The target was a bacterial protein containing a DUF503 domain. Its binding site consisted mainly of a β-strand near the C-terminus, together with one face of a neighbouring helix.

Target sequence: MVLGICHLTIEMPEAHSLKEKRRVVRSLTERVRARFNVSIAEVADQDSWQVATVAFVCLSNSSRHVDDTMQTVIRFIEGNLQAGYLADVATEVMHLD

The binder was a nanobody of 121 residues, with this starting sequence: EVQLLESGGGEVQPGGSLRLSCAASGFTDDKYSVHWYRQAPGKQREWVSTIQGRDLLYYASSVKGRFTISRDNAKNTLYLQMSSLRAEDTAVYYCAKLRRSGDTFTITRYWGQGTLVTVKP

Modelled complex:
């Protein structure tokens, strides 16, 4: 059993309200949820209007599938940001019994 | 303990190339991502690149297409190949590694001492 965990930091310097940031983040997380079998949520910086920390997890019996899924989701996020840019990527892959 | 030691910094002209190295000790598995960060004078530390395993490579938009992260697991060494260097790439470059502490889910970043890259205007 393999668990992939990814934390992404997104900076949106053009965002000037918390409402605008939350709209961008919600649109992104909803689109990821619709396309990929991952759990995704904003997990930090909820009160910052120019920074979002988003995490997702992928579970599989195949480490190759976990790796492929993480790469695909991260590339989808990069290509589908309505505002801002990817400012940090941190990943962990766990092999569980 | 995890120890990270950066090297390969120096002075270059715009458009030049450098390869940075990060030697790791004490912790060598591929479980956690390994990173390059940089800090320009008077600025906050910024993310440059991340590698997980051999094939999961990620870059900040400011360096994408110009920098390449890689690792040699047999030598416990992380590399950052930098090309097409610009004045704005002048910074102290740090490698970093994530680690869960003990049996907890607390994540700690381990930092090196940094290596200075100067791109002359």
């Amino acid at each position: 059993m393999v668990l992939g965990i990814c934390h992404l930091t997104i900076e949106m310097p053009e965002a000037h309200s918390l409402k605008e940031k939350r709209r961008v983040v919600r649109s992104l997380t909803e689109r990821v949820r619709a396309r990929f079998n991952v759990s995704i949520a904003e997990v930090a910086d909820q009160d910052s209007w120019q920074v979002a920390t988003v995490a997702f997890v992928c579970l599989s019996n195949s480490s190759r599938h976990v790796d492929d899924t993480m790469q695909t989701v991260i590339r989808f996020i990069e290509g589908n940001l309505q505002a801002g840019y990817l400012a940090d990527v941190a990943t962990e892959v766990m092999h569980l019994d | 303990e995890v120890q990270l030691l950066e090297s390969g910094g120096g002075e270059v002209q715009p458009g030049g190339s450098l390869r940075l190295s990060c030697a790791a000790s004490g912790f060598t598995d591929d479980k956690y991502s390994v990173h390059w960060y940089r800090q320009a004078p008077g600025k906050q530390r910024e993310w440059v690149s991340t590698i997980q395993g051999r094939d999961l490579l990620y870059y900040a938009s400011s360096v994408k297409g110009r920098f390449t992260i890689s690792r040699d697991n047999a030598k416990n060494t992380l590399y950052l190949q930098m090309s097409s260097l610009r004045a704005e790439d002048t910074a102290v470059y740090y490698c970093a590694k994530l680690r869960r502490s003990g049996d907890t889910f607390t994540i700690t970043r381990y930092w090196g001492q940094g290596t200075l890259v100067t791109v002359k205007p």

All structures and binding outcomes described here were computed, and none was measured. In each round, substitutions were made in the parent, meaning the best design up to that point.

In the starting model, binder residues Lys31 and Ser33 formed backbone-to-backbone hydrogen bonds with target Val93 and Thr91, while the binder's His35 and Thr50 bonded to the backbone of target Val89. Leu56 and Tyr58, in the binder's CDR2 loop, rested against the helix. Salt bridges joined binder Lys64, Arg100 and Arg109 to target Glu78, Glu92 and Asp88, respectively.

## Round 1: position 98

The Leu98Tyr variant was predicted to bind the target far less avidly than the parent. Leu98, in CDR3, had rested against target Ala90, and with tyrosine there the model found no reliable binding arrangement. A broad, rigid ring may have been too bulky so close to the strand.

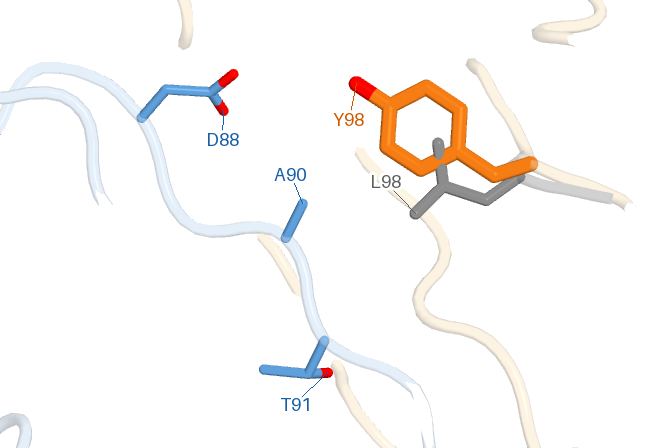
Leu98Tyr overlaid on the parent's pose, with the old side chain gray, the new one orange, and target Asp88, Ala90 and Thr91 blue. Dashes in these pictures mark polar contacts in a single prediction; some don't hold up in repeat predictions, and the text doesn't count them.

## Round 2: positions 33 and 100

Carrying Ser33Asp/Arg100Ile, the modelled complex appeared much less stable than the parent's. Ser33 in CDR1 had hydrogen-bonded to target Thr91, and Arg100 in CDR3 had paired with target Glu92. The variant could not be placed with confidence. Adding a negative charge and removing a positive one could both be costly beside an acidic strand, but their effects were not separated.

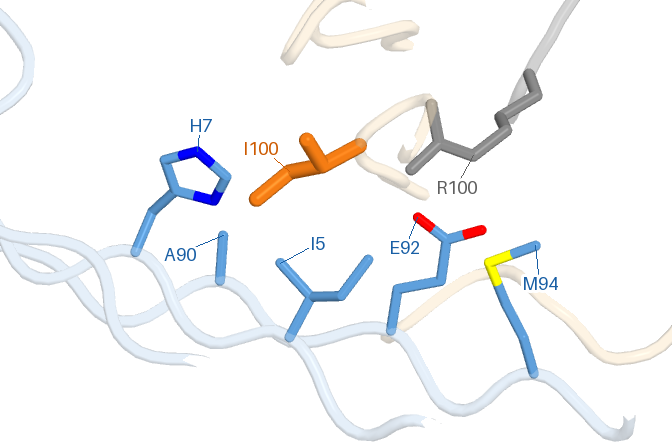
Arg100Ile on the parent's pose, near target Ala90, Glu92 and Met94.

## Round 3: positions 30 and 52

The Asp30Ser/Gln52Asn variant was predicted to be about as good a binder as the parent. Position 30 in CDR1 made no lasting target contact with either side chain. In CDR2, Gln52 had hydrogen-bonded to target Thr91 and touched Val93, whereas the shorter asparagine bonded to the backbone of target Leu86 in a different pose. A similar outcome thus concealed a changed interface, and the parent was kept.

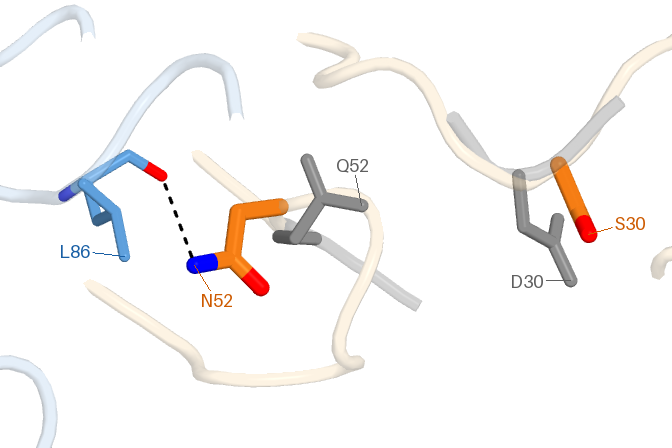
Asp30Ser/Gln52Asn, with the parent laid onto the new pose and target Leu86 drawn.

## Round 4: position 31

With Lys31Asp, the binder was expected to hold the target less firmly. Besides its backbone bond to target Val93, this CDR1 lysine had lain against Glu92 and Met94. The variant's placement was uncertain. Aspartate offers less packing surface and could be repelled by Glu92, which may have mattered in this particular parent.

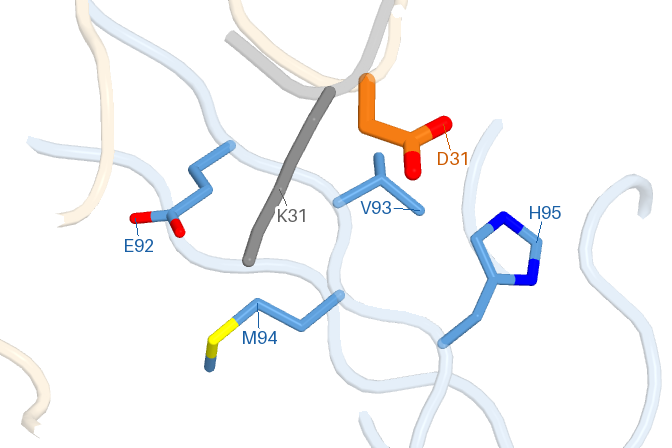
Lys31Asp beside target Glu92, Val93, Met94 and His95.

## Round 5: position 56

The Leu56Ser variant was computed to bind far less avidly than the parent. Leu56 had leaned on Asp67 and Gln71 of the target helix, and no dependable pose emerged with serine. Even polar residues have methylene groups that a leucine can cover, and serine probably offered too little nonpolar surface to do so.

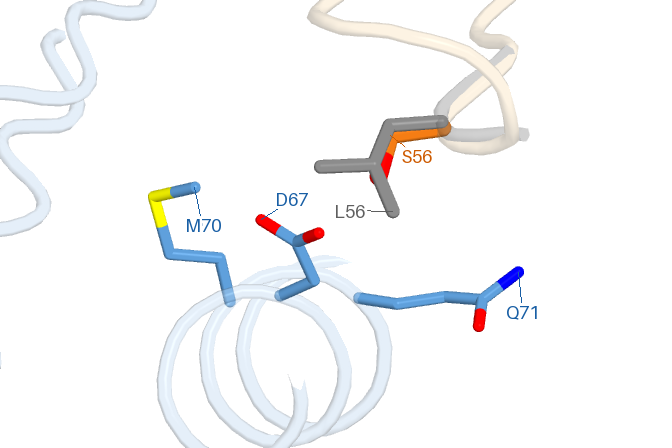
Leu56Ser on the parent's pose, facing target Asp67, Met70 and Gln71.

## Round 6: positions 32 and 59

With Tyr32Arg/Tyr59Lys, the predicted complex looked far less stable than the parent's. Tyr32 in CDR1 had packed against target Glu92, while Tyr59 in CDR2 only grazed Glu78. Positive side chains near two glutamates might seem attractive, yet the model settled on no clear arrangement. Losing either aromatic ring could have outweighed any electrostatic gain.

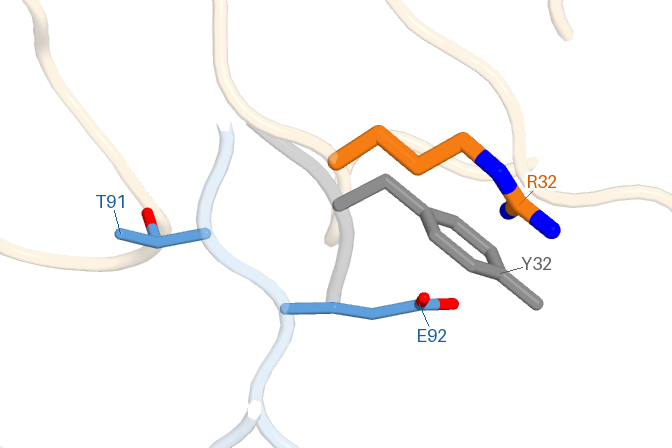
Tyr32Arg beside target Thr91 and Glu92.

## Round 7: position 56

The Leu56Asn variant was, by prediction, a much worse binder than the parent. Leucine's contacts with target Asp67 and Gln71 gave way to an unresolved interface. Asparagine is close to leucine in size, so this result and the serine result together suggested that the helix favored nonpolar character here.

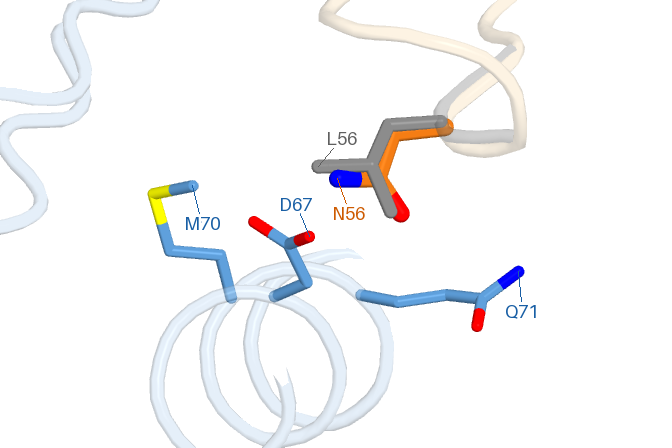
Leu56Asn on the parent's pose, with target Asp67, Met70 and Gln71.

## Round 8: position 33

With Ser33Pro, the modelled binder held the target far less firmly. Ser33 had both touched target Thr91 and hydrogen-bonded to its backbone, and the variant had no trustworthy pose. Proline lacks a hydroxyl and a backbone amide hydrogen, and it restricts the chain's shape, so it probably disrupted pairing with the strand.

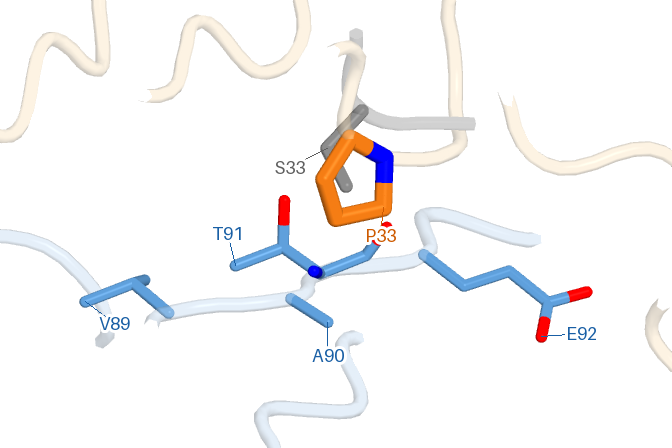
Ser33Pro on the parent's pose, along target Val89 to Glu92.

## Round 9: positions 58 and 107

The Tyr58Asp/Ile107Gln variant was expected to bind much less avidly than the parent. Tyr58 had covered the target's hydrophobic Ile74 and Val89, whereas Ile107 in CDR3 had no persistent contact. No convincing complex was obtained. Putting a charge on that nonpolar patch seemed the likelier cause, although a contribution from position 107 could not be excluded.

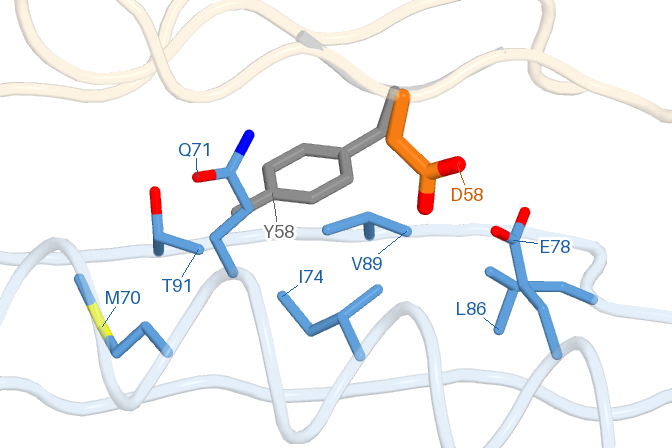
Tyr58Asp on the parent's pose, among target residues including Ile74, Glu78 and Val89.

## Round 10: position 59

Carrying Tyr59Thr, the computed complex appeared far less stable than the parent's. Tyr59 had merely brushed target Glu78, yet the threonine variant could not be reliably positioned. The contacts did not explain so large a loss. The ring may have supported the binder's own structure around CDR2.

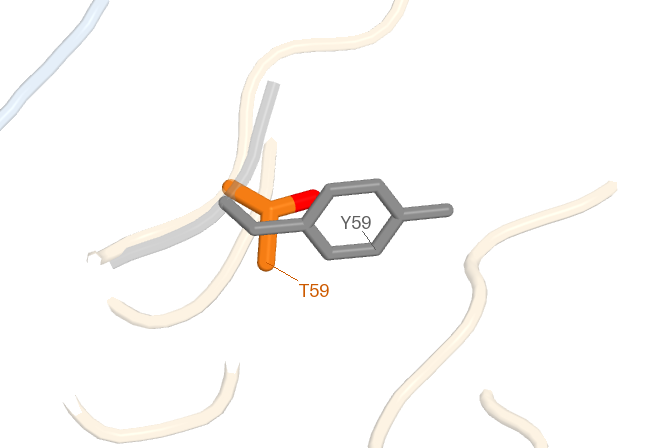
Tyr59Thr on the parent's pose, with no target residue near enough to draw.

## Round 11: positions 50 and 98

The Thr50Tyr/Leu98Met variant was predicted to be a far worse binder than the parent. Thr50 in CDR2 had bonded to the backbone of target Val89, and Leu98 had touched Ala90. The new interface remained undefined. Tyrosine could plausibly have crowded the space where a small threonine met the strand, but neither substitution was tested alone.

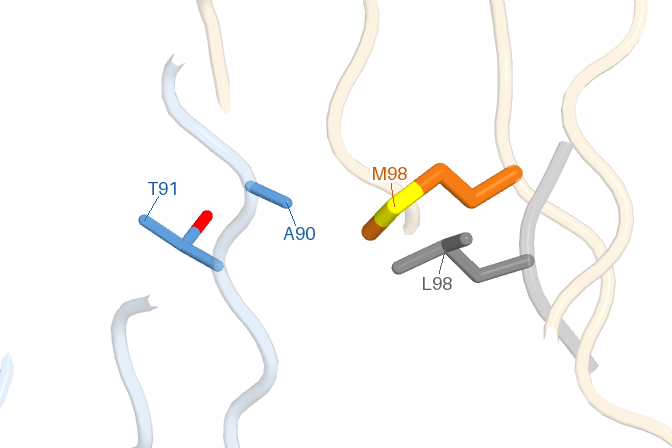
Leu98Met beside target Ala90 and Thr91.

## Round 12: position 98

With Leu98Arg, the binder was predicted to hold the target far more firmly, and this variant became the parent. Arginine lay against target Ala90 as leucine had, while binder Lys31 lost its contact with target Met94, so the contacts alone did not account for the gain. Unlike tyrosine, arginine is flexible and positively charged. It may have fitted the space while complementing the acidic strand, although it showed no salt bridge.

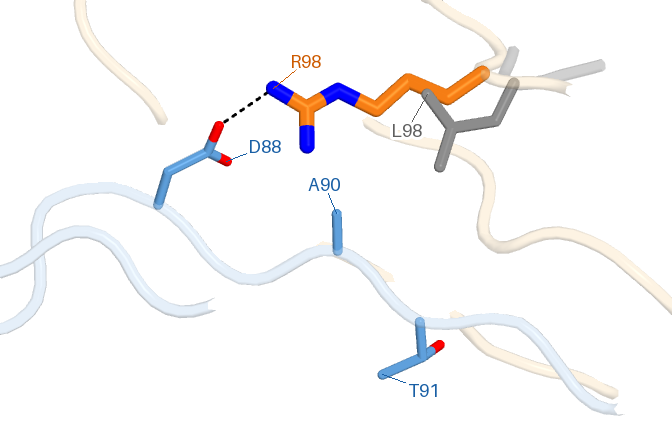
Leu98Arg with target Asp88, Ala90 and Thr91.

## Round 13: positions 52 and 98

The Gln52Asn/Arg98Leu variant was computed to bind far less avidly than the new parent. Gln52 had contacted target Thr91 and Val93, and Arg98 had met Ala90, but the variant yielded no credible pose. Restoring leucine presumably surrendered the previous gain, and shortening residue 52 may have added to the cost.

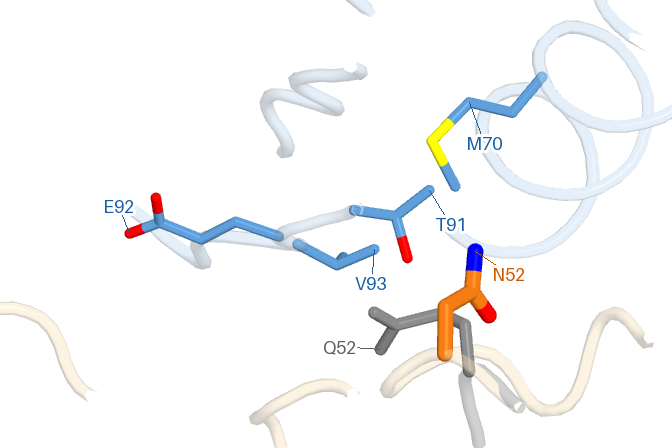
Gln52Asn on the parent's pose, near target Met70, Thr91, Glu92 and Val93.

## Round 14: positions 33 and 52

Carrying Ser33Pro/Gln52Asn, the modelled complex appeared much less stable than the parent's. Both original residues had hydrogen-bonded to target Thr91, and without them the binder's placement was doubtful. Proline alone had been damaging in round 8, which made it a plausible contributor here, even with Arg98 present.

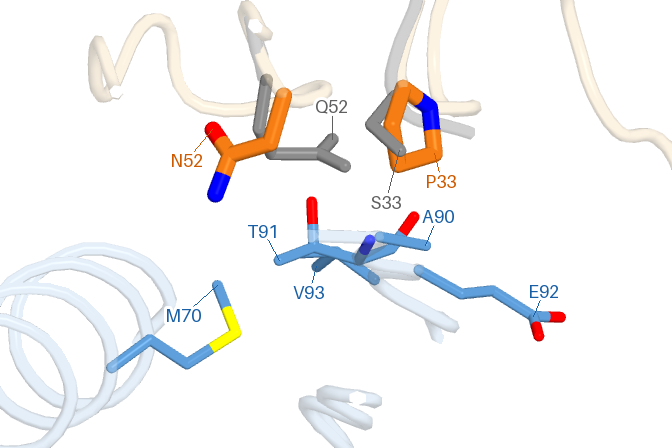
Ser33Pro/Gln52Asn on the parent's pose, with target Met70 and Ala90 to Val93.

## Round 15: position 52

The Gln52Asn variant was expected to be a far worse binder than the parent. Glutamine's contacts with target Thr91 and Val93 were replaced, in a different pose, by a backbone-directed hydrogen bond to Leu86 and packing against Ala87. One methylene shorter, asparagine may have been unable to reach Thr91. It had also bonded to Leu86 in round 3, alongside Asp30Ser, so such an arrangement could perhaps match the starting design but not the Arg98 parent.

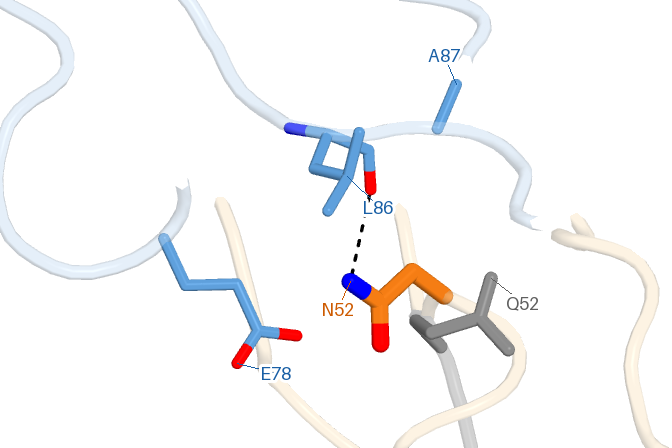
Gln52Asn, with the parent laid onto the new pose near target Glu78, Leu86 and Ala87.

## Round 16: positions 31 and 104

With Lys31Asp/Thr104Asp, the binder was predicted to hold the target more firmly, and both substitutions were kept. Asp31 preserved the backbone bond to target Val93 but lost lysine's packing against Glu92. Position 104 in CDR3 had no stable contact before or after, so the contacts left the improvement unexplained. Lys31Asp alone had been unfavorable in round 4, and the difference could have come from Asp104, from the presence of Arg98, or from the combination.

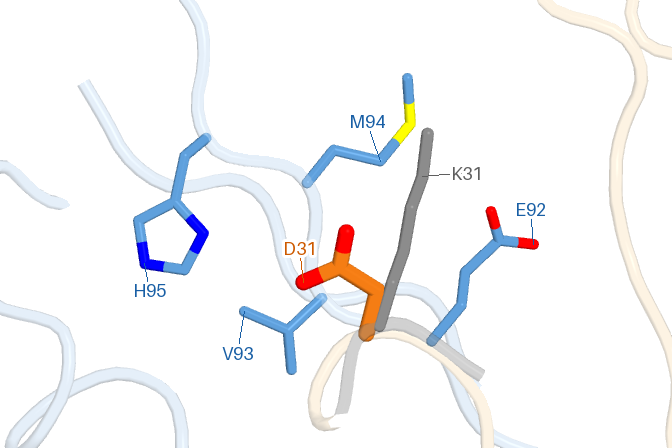
Lys31Asp alongside target Glu92, Val93, Met94 and His95.

## The final design and what the predictions favored

The best design overall came from round 16. It carried Lys31Asp/Leu98Arg/Thr104Asp and was predicted to bind far better than the start, with a confidently modelled interface.

Final sequence: EVQLLESGGGEVQPGGSLRLSCAASGFTDDDYSVHWYRQAPGKQREWVSTIQGRDLLYYASSVKGRFTISRDNAKNTLYLQMSSLRAEDTAVYYCAKRRRSGDDFTITRYWGQGTLVTVKP

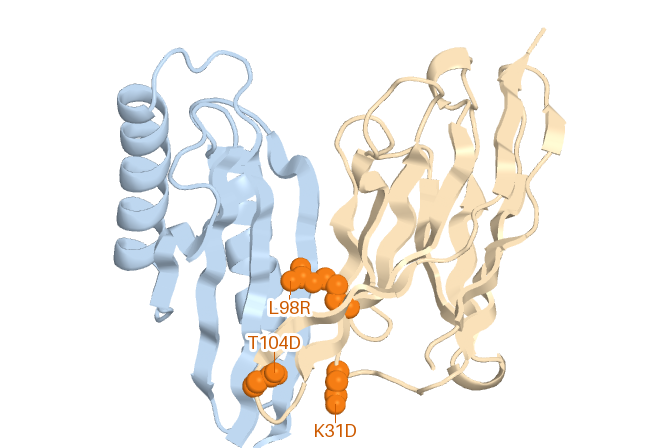
The whole final complex, with the target pale blue, the binder pale orange, and side chains that differ from the start as orange spheres.

The predictions favored a binder that followed the target strand from Val89 to Val93 with hydrogen bonds. These came from the binder's backbone at positions 31 and 33, from small hydroxyl-bearing Ser33 and Thr50, from His35, and from Gln52 with its full reach. Binder Tyr32, Tyr37 and Trp47 added aromatic packing along the same strand. Against the helix, the models preferred nonpolar Leu56 and aromatic Tyr58, with Tyr59 retained despite its slight contact.

Positive charge was favored at particular places: binder Lys64 opposite target Glu78, Arg100 opposite Glu92, and Arg98 over Ala90, which gave the only predicted gain from a single substitution. It was no general rule, since the variant with basic residues at 32 and 59 fared badly and the final design gained two aspartates.

The predictions argued most directly against proline at binder position 33, small or polar replacements for Leu56, threonine at 59, tyrosine at 98 and, once Arg98 was present, a shortened side chain at 52. Acidic residues at 33 or 58, a bulky ring at 50 and the loss of Arg100 also looked unfavorable, though that evidence came only from paired substitutions.